The target was the flagellar protein FliT from a Candidatus Manganitrophaceae bacterium.

Target sequence: MSELTIYKTICCLSEDLLLFAKTGAWDEMITTEEKRRALIEQVKMLSENGRLTEKESGQKVDLIQRILSADTETKTWVEQRMILLQNGFKTERRLLKTYGSHALS

Starting antibody Fv, numbered sequentially along each chain: VH: EVQLVESGGGVVQPGGSLRLSCVASGFDFDMSNMNWVRQAPGKGLEWVAFVRAYTNIKYYAESVRGRFTISRDDSKNTVFLQMDSLRPEDTAIYYCAKQDRARPGYRFRFGFDHWGQGTLVTVSS VL: QSALTQPASVSGSPGQSITISCTGTSSNIGRYNLVSWYRQHPGEAPKAIIFDVSYRPSGISNRFSGSKFGNTASLTISGLQAEDEADYYCAALGPKRQWLFGGGTKVTVL

Modelled complex:
Amino acid sequence: MSELTIYKTICCLSEDLLLFAKTGAWDEMITTEEKRRALIEQVKMLSENGRLTEKESGQKVDLIQRILSADTETKTWVEQRMILLQNGFKTERRLLKTYGSHALS
Amino acid sequence: EVQLVESGGGVVQPGGSLRLSCVASGFDFDMSNMNWVRQAPGKGLEWVAFVRAYTNIKYYAESVRGRFTISRDDSKNTVFLQMDSLRPEDTAIYYCAKQDRARPGYRFRFGFDHWGQGTLVTVSS
Amino acid sequence: QSALTQPASVSGSPGQSITISCTGTSSNIGRYNLVSWYRQHPGEAPKAIIFDVSYRPSGISNRFSGSKFGNTASLTISGLQAEDEADYYCAALGPKRQWLFGGGTKVTVL
């Protein structure tokens, strides 16, 4: 599988992750992220060989930009879900250390 | 410049088979999710089948499950619908439709953004 | 029959506004903002006019607008014109990843 083909696949999986986050398909997200992670490791090995043409390098840059943009929006959806589950363990411990229990509102 | 051209429709007896093809151009077909949607004469639209890019995951309407098979050949920019055990109620115009992808930074356009002209399948006894 | 309910027909005079409803359930239209609308002139393939409840793709007149409240999506056509005479279909994603279509609405310009 060529380096460019791997980036295209990662891009598709990243946009699938965005769809799954928006539709609450969390089990599909876990499975898809596992596949994507494996491809990211694979492409790191190929990228060290530096075999892309000028045109292919431009396509790679465009694909990477799409991947990062999809990840940014996906993170927003995931973070909103984590906020609903009330995730205050580290922040609460820091406040307790800084102010003590009598200072917390 | 996006083009989807269906072919392979025709007249067939009940219980017969047909294979539809849809040749695509003007976009990255290998990154696109593809669908078949049909319309019986004088009736509305009915989704038939879906195939996902790369993972090749397939979904079917209950009305065609077990009788129809969607497939793709990315080297030919072509999506297929193999139709077996055809029934008179399968008589319809069959459209190939491209499904847009979830894209960050753009308004998410989840639906069928381009359609072919359709190919007619007539199942008559 | 159709998973989404649309009126069979809607009519209006040139220049008026009309609204087409599309009613589903809490498991499809009521669950996500993933409703799309398609216009079909006689003898032609469908054409997308609205995505994601209210988004107009490039090339679609701002006379078309979409909205949703609860389990009902709506398409509004303002400044009705002769070329708006067509069949209109709503679509939404179902809980099993199937696409659901409305039965279609014939718009007549009087």

All structures and effects on binding described here were computed, not measured.

## VL position 32

With glutamate in place of VL Tyr32, predicted affinity improved over the starting design. Tyrosine had packed against the target's Thr23 and hydrogen-bonded to its backbone, whereas glutamate kept only the packing. The contacts did not explain the gain, though an acid might suit the target's nearby Lys22. This variant became the baseline.

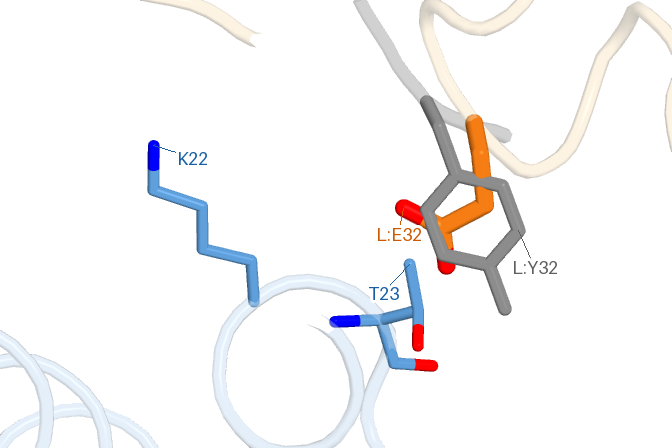
Glutamate in place of VL Tyr32 near target Lys22 and Thr23, with the old side chain gray, the new one orange and target residues blue. Only one of the repeated predictions is pictured each time, with dashes for its possible hydrogen bonds; the text follows the consensus of the predictions, so the two can differ.

## VH positions 57 and 105

Leucine in place of VH Ile57 and phenylalanine in place of VH Gly105 presumably made the binder far inferior to the baseline. Ile57 had made no steady contact, and Gly105 had only grazed the target's Glu73. The variant could not be placed confidently on FliT. A bulky ring may not fit where glycine sat, but neither mutation was tested alone.

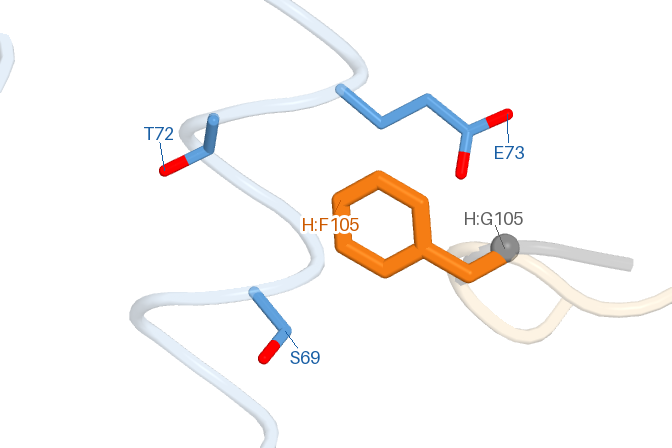
Phenylalanine in place of VH Gly105, with target Ser69, Thr72 and Glu73.

## VH position 102

Benchmarked against the baseline, serine in place of VH Ala102 ranked lower for predicted binding. Alanine had rested against the target's Leu19, while serine instead formed a backbone hydrogen bond to the target's Arg66. That bond apparently did not repay the loss of a small hydrophobic contact.

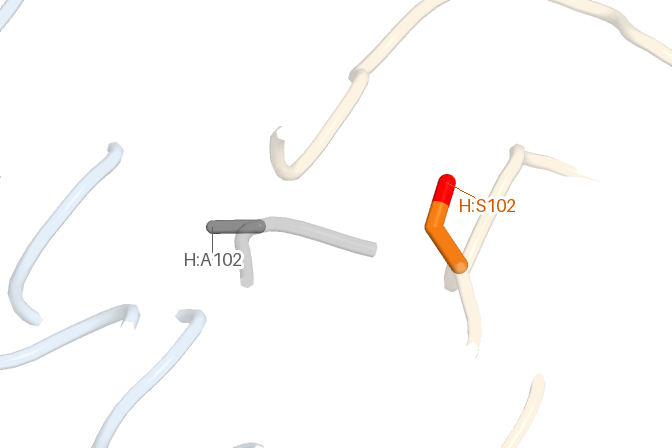
Serine in place of VH Ala102, with the old binder laid onto the new pose and no target residue close enough to draw.

## VH position 59

With arginine in place of VH Tyr59, the binder was predicted to hold the target more loosely than the baseline did. Tyrosine had no steady partner, and arginine merely brushed the target's Glu28 without forming a salt bridge. These sparse contacts left the decline unexplained.

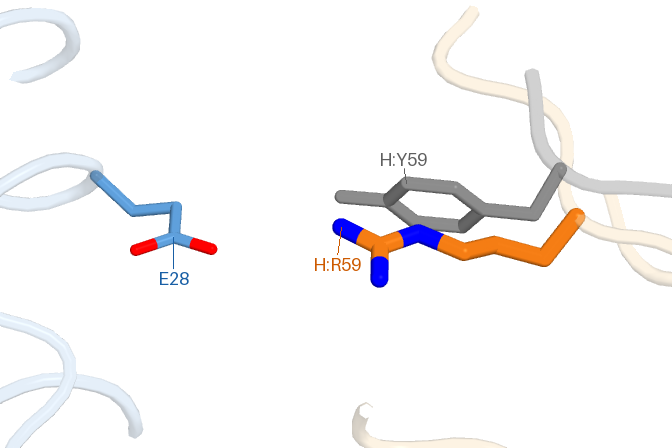
Arginine in place of VH Tyr59, with target Glu28.

## VH positions 59 and 102

With tryptophan in place of VH Tyr59 and leucine in place of VH Ala102, affinity declined in silico relative to the baseline. Trp59 found no steady partner either. Leu102 left the target's Leu19 for its Glu15, Arg66 and Ala70, and the pose shifted. VH Arg107 gained a salt bridge to target Glu73, while VH Arg101 lost one to target Asp16. Together with the serine result, this suggested that alanine suited position 102, although Trp59 may have contributed.

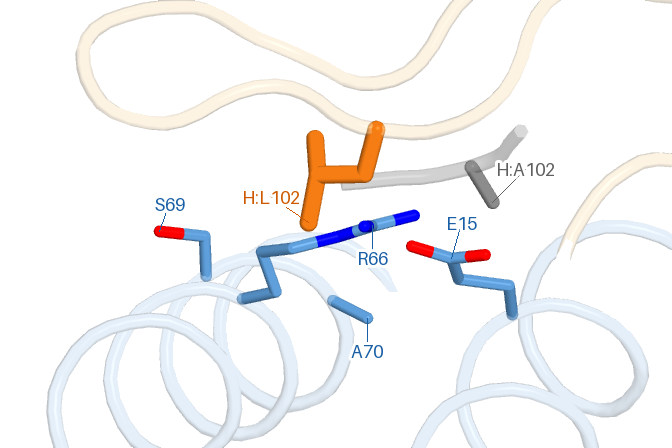
Leucine in place of VH Ala102, with target Glu15, Arg66, Ser69 and Ala70 and the old binder laid onto the new pose.

## VH position 108

Tryptophan in place of VH Phe108 presumably left binding on par with the baseline. Phenylalanine had only skimmed the target's Leu18 and Lys22, and the larger ring made no steady contact. Elsewhere, VH Asp28 gained a salt bridge to target Lys8. Extra bulk appeared to offer nothing, and Phe108 stayed.

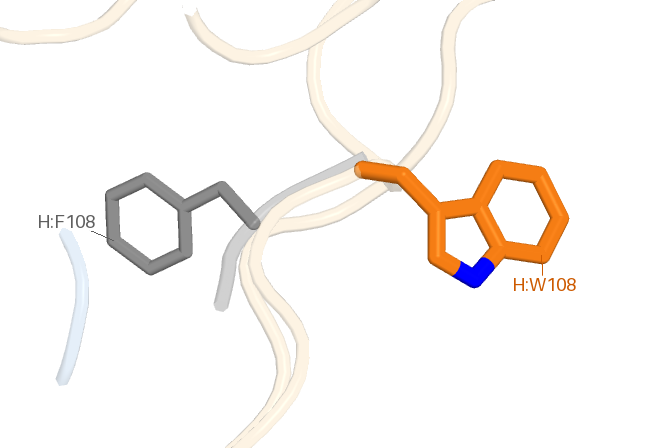
Tryptophan in place of VH Phe108, with the old binder laid onto the new pose and no target residue within drawing range.

## VH positions 28 and 54

The variant with tyrosine in place of VH Asp28 and aspartate in place of VH Tyr54 ranked far below the baseline for predicted binding. Asp28 had lightly touched the target's Lys8, and Tyr54 had packed on its Thr9. No reliable pose emerged. Trading a ring for an acid near the target's Asp16 could have cost packing and added repulsion, though the two mutations were not separated.

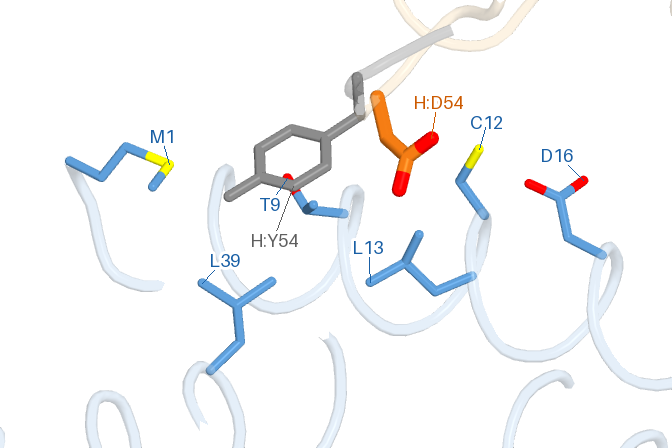
Aspartate in place of VH Tyr54, laid onto the earlier design's pose, with target Thr9, Cys12, Leu13 and Asp16 among the residues drawn.

## VH position 101

With asparagine in place of VH Arg101, the binder was expected to bind about as before. Arginine had formed salt bridges to the target's Glu15 and Asp16 and a hydrogen bond to its Cys12 backbone, but also lay near its like-charged Arg66. Asparagine only grazed target Glu15 and Arg66. In a shifted pose, VH Arg52 took over the Cys12 bond and VH Asp28 paired with Arg66, perhaps compensating. The baseline kept Arg101.

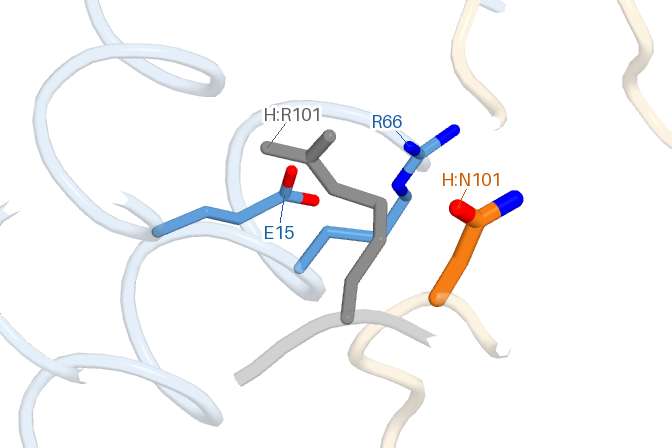
Asparagine in place of VH Arg101, with target Glu15 and Arg66 and the old binder laid onto the new pose.

## VH positions 55 and 107

With aspartate in place of VH Thr55 and lysine in place of VH Arg107, computed affinity improved over the baseline. Threonine had brushed the target's Leu13 and Lys35, and aspartate brushed only Lys35. Neither residue at 107 made steady contact. VH Tyr54 gained a hydrogen bond to target Asp16, while VH Arg52 lost its packing on target Phe20. The new bond and an acid near Lys35 may have helped, but neither mutation could be credited alone. Both entered the baseline.

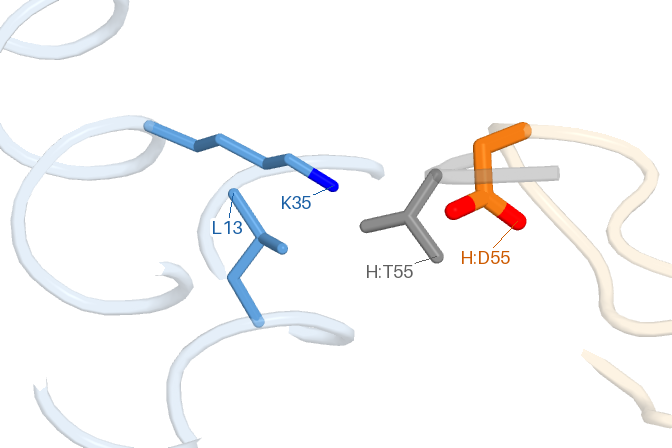
Aspartate in place of VH Thr55, with target Leu13 and Lys35.

## VH position 31 and VL position 34

Tyrosine in place of VH Met31 and isoleucine in place of VL Leu34 presumably made the binder much weaker than the baseline. Methionine had nestled among the target's Lys8, Cys11, Cys12 and Leu63. Tyrosine abandoned that patch to pack against and hydrogen-bond with target Arg66, and the VL side chain moved from target Thr23 to Lys22. VH Tyr54 also lost its hold on target Leu13 and Asp16. A rigid ring probably could not fit where flexible methionine had.

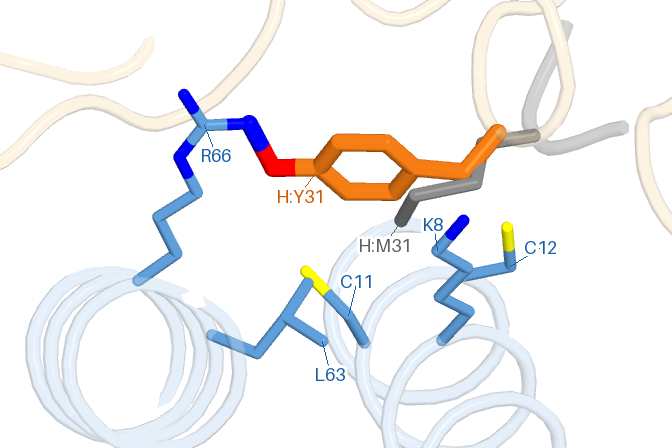
Tyrosine in place of VH Met31, with target Lys8, Cys11, Cys12, Leu63 and Arg66.

## VL position 34

On its own, isoleucine in place of VL Leu34 ranked about equally with the baseline for predicted binding. Leucine's packing on the target's Thr23 gave way to light contacts with Leu19 and Thr23. This tolerance pointed to VH Tyr31 as the likely cause of the preceding loss. The baseline was unchanged.

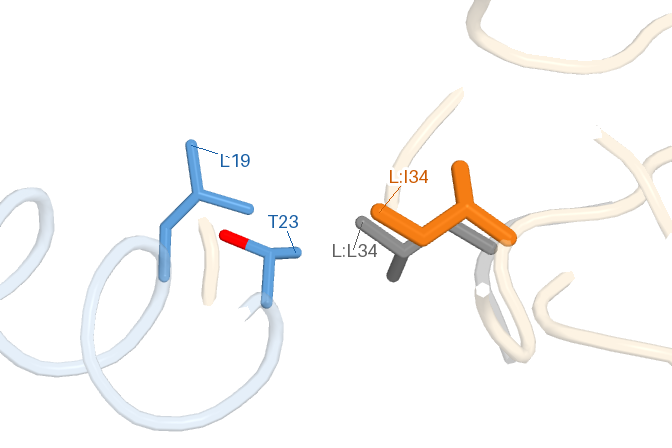
Isoleucine in place of VL Leu34, with target Leu19 and Thr23.

## VH positions 52 and 108

With lysine in place of VH Arg52 and histidine in place of VH Phe108, the modelled binder held the target more loosely than the baseline did. Arg52 had sat near the target's like-charged Lys35, whereas lysine formed a salt bridge to its Asp16. Histidine exchanged faint contacts with target Leu19 and Lys22 for packing on Glu15 and Leu18. These seemingly useful contacts did not account for the decline.

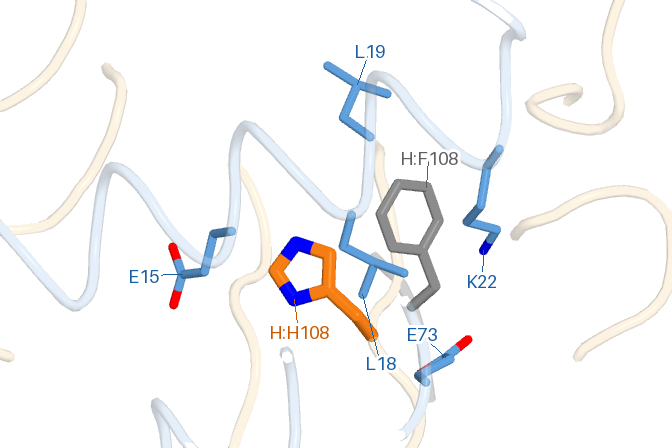
Histidine in place of VH Phe108, with target Glu15, Leu18, Leu19, Lys22 and Glu73.

## VH positions 54 and 101

With glycine in place of VH Tyr54 and phenylalanine in place of VH Arg101, affinity in silico fell far below the baseline. Tyrosine had covered the target's Thr9, Cys12 and Leu13 and hydrogen-bonded to its Asp16, but glycine scarcely reached Thr9 and Cys12. Phe101 packed on target Glu15 and Arg66, giving up arginine's bonds to Cys12 and Asp16. Since position 101 had tolerated asparagine, the missing tyrosine seemed the likelier cause.

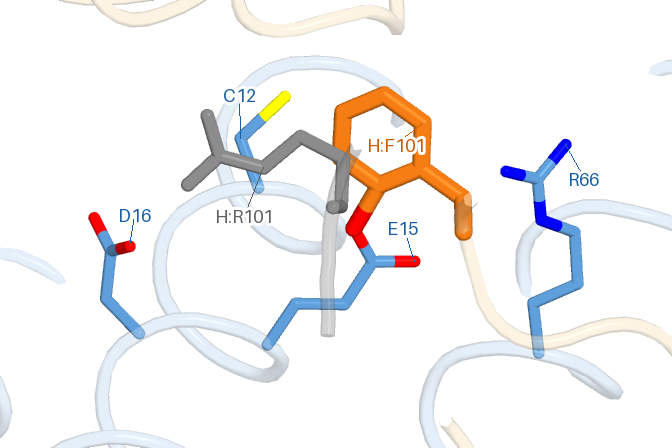
Phenylalanine in place of VH Arg101, with target Cys12, Glu15, Asp16 and Arg66.

## VH positions 54 and 108

Phenylalanine in place of VH Tyr54 and tyrosine in place of VH Phe108 presumably left the binder far inferior to the baseline. Phe54 packed on the target's Lys8, Thr9 and Cys12, but lost Leu13 and, lacking a hydroxyl, the bond to Asp16. Tyr108 traded phenylalanine's light contacts for packing on target Glu15, Leu18, Ser69 and Ala70. A ring alone may not have sufficed at 54, although Tyr108 could have shared the blame.

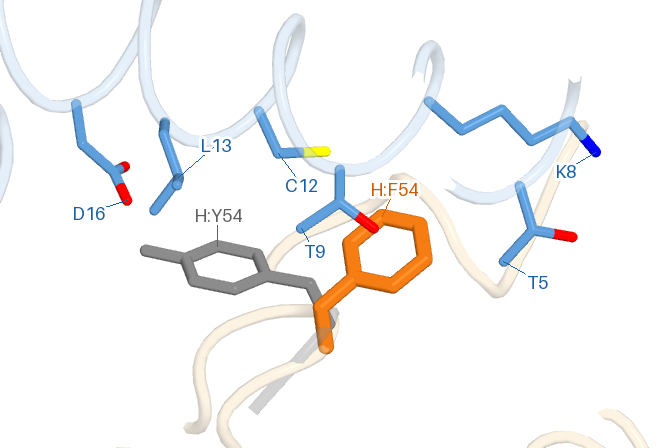
Phenylalanine in place of VH Tyr54, with target Thr5, Lys8, Thr9, Cys12, Leu13 and Asp16.

## VH position 101 and VL position 97

The variant with phenylalanine in place of VH Arg101 and threonine in place of VL Arg97 ranked level with the baseline for predicted binding. Phe101 lost arginine's bonds and only grazed the target's Glu15, while Thr97 gave up packing on its Phe20. Both arginines thus seemed dispensable, which further implicated Gly54 in the earlier loss. Neither mutation was kept.

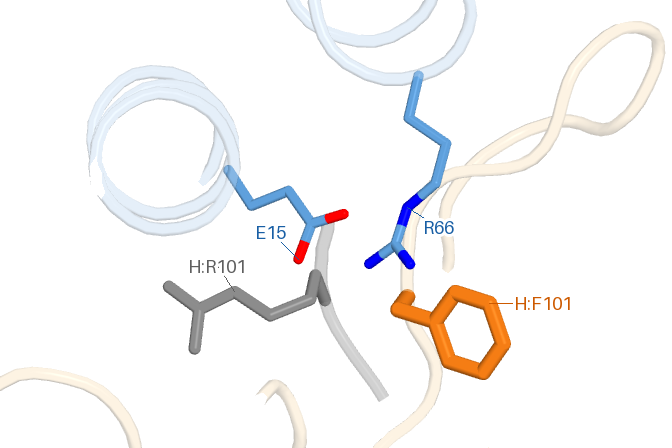
Phenylalanine in place of VH Arg101, with target Glu15 and Arg66 and the old binder laid onto the new pose.

## VH position 108 and VL position 34

With valine in place of VH Phe108 and isoleucine in place of VL Leu34, the binder was predicted to bind more tightly than the baseline. Valine packed on the target's Glu15, where phenylalanine had skimmed Leu19 and Lys22. Ile34 extended leucine's contact with target Thr23 to Leu19 and Lys22. VH Phe110 gained packing on target Leu18 and Lys22, and VL Asn33 formed a backbone-to-backbone hydrogen bond with Lys22, though VH Arg101 lost its salt bridge to target Asp16.

Because Ile34 alone had been neutral, valine probably mattered, alone or in concert with it. Removing the ring may have let neighboring residues settle closer. Both mutations joined the baseline.

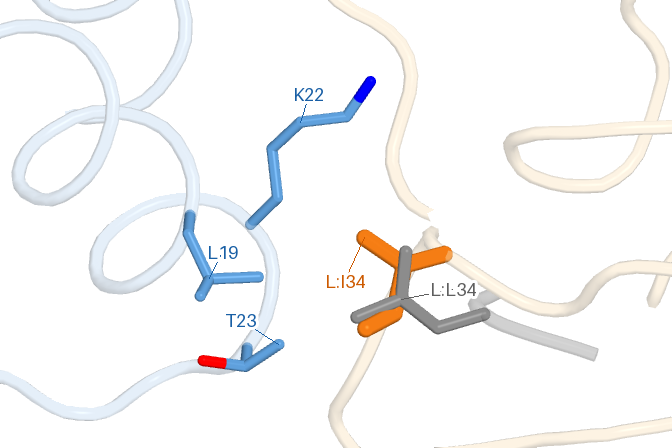
Isoleucine in place of VL Leu34, with target Leu19, Lys22 and Thr23.

## VH positions 54 and 110

With phenylalanine in place of VH Tyr54 and leucine in place of VH Phe110, computed affinity declined steeply relative to the baseline. Phe54 again lost the target's Leu13 and Asp16. Of Phe110's target partners, Leu18, Leu19 and Lys22, leucine retained only Leu19. The pose shifted, and VH Ala102 and Val108 lost contacts. New salt bridges from VH Asp55 to target Lys35 and VH Arg101 to target Asp16 apparently could not compensate. Either mutation could have been responsible.

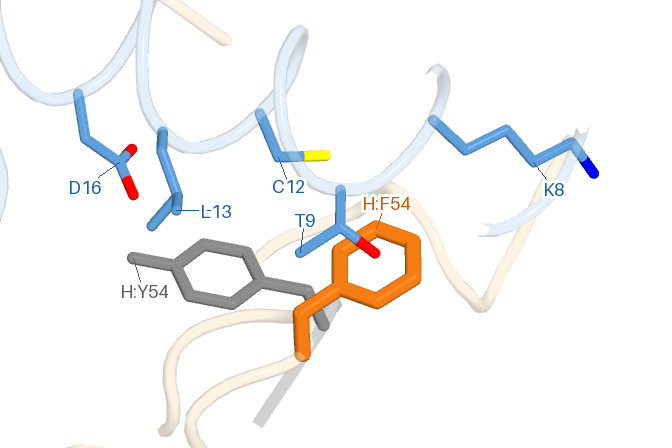
Phenylalanine in place of VH Tyr54, with target Lys8, Thr9, Cys12, Leu13 and Asp16.

## The resulting design

The best design carried VH Asp55, Lys107 and Val108 with VL Glu32 and Ile34. It ranked far above the starting antibody for predicted binding, with a confidently modelled interface.

Final sequence: VH: EVQLVESGGGVVQPGGSLRLSCVASGFDFDMSNMNWVRQAPGKGLEWVAFVRAYDNIKYYAESVRGRFTISRDDSKNTVFLQMDSLRPEDTAIYYCAKQDRARPGYKVRFGFDHWGQGTLVTVSS VL: QSALTQPASVSGSPGQSITISCTGTSSNIGRENIVSWYRQHPGEAPKAIIFDVSYRPSGISNRFSGSKFGNTASLTISGLQAEDEADYYCAALGPKRQWLFGGGTKVTVL

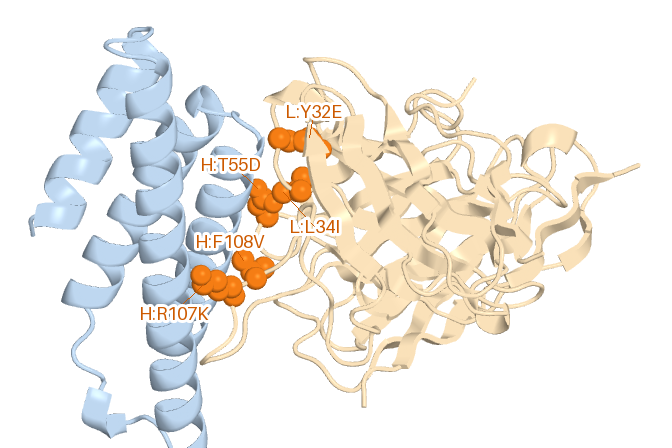
The whole final complex, with the target pale blue, the binder pale orange and side chains that differ from the start as orange spheres.

The predictions favored a binder that covered FliT's helical face from Lys8 to Thr23. At one end, flexible, hydrophobic VH Met31 fitted against target Cys11, Cys12 and Leu63, and acidic VH Asp30 paired with target Lys8. VH Tyr54 supplied a ring for target Thr9, Cys12 and Leu13 and a hydroxyl for Asp16, which also paired with VH Arg52. Every variant lacking that tyrosine fared far worse, though each carried a second mutation.

At the other end, the models favored hydrophobic packing over target Leu18, Leu19, Lys22 and Thr23 by VH Phe110 and VL Ile34, alongside a compact valine at VH 108. VL Asp52 paired with target Lys22, and acids were accepted at the edges, at VL 32 and VH 55. VH Arg101 appeared replaceable despite its salt bridges.

The predictions argued against a ring at VH 31, against enlarging VH Ala102 or replacing VH Tyr59, and, less certainly, against bulk at VH 105 or shrinking VH Phe110. They favored preserving the fit on the two packed patches over adding salt bridges at their expense.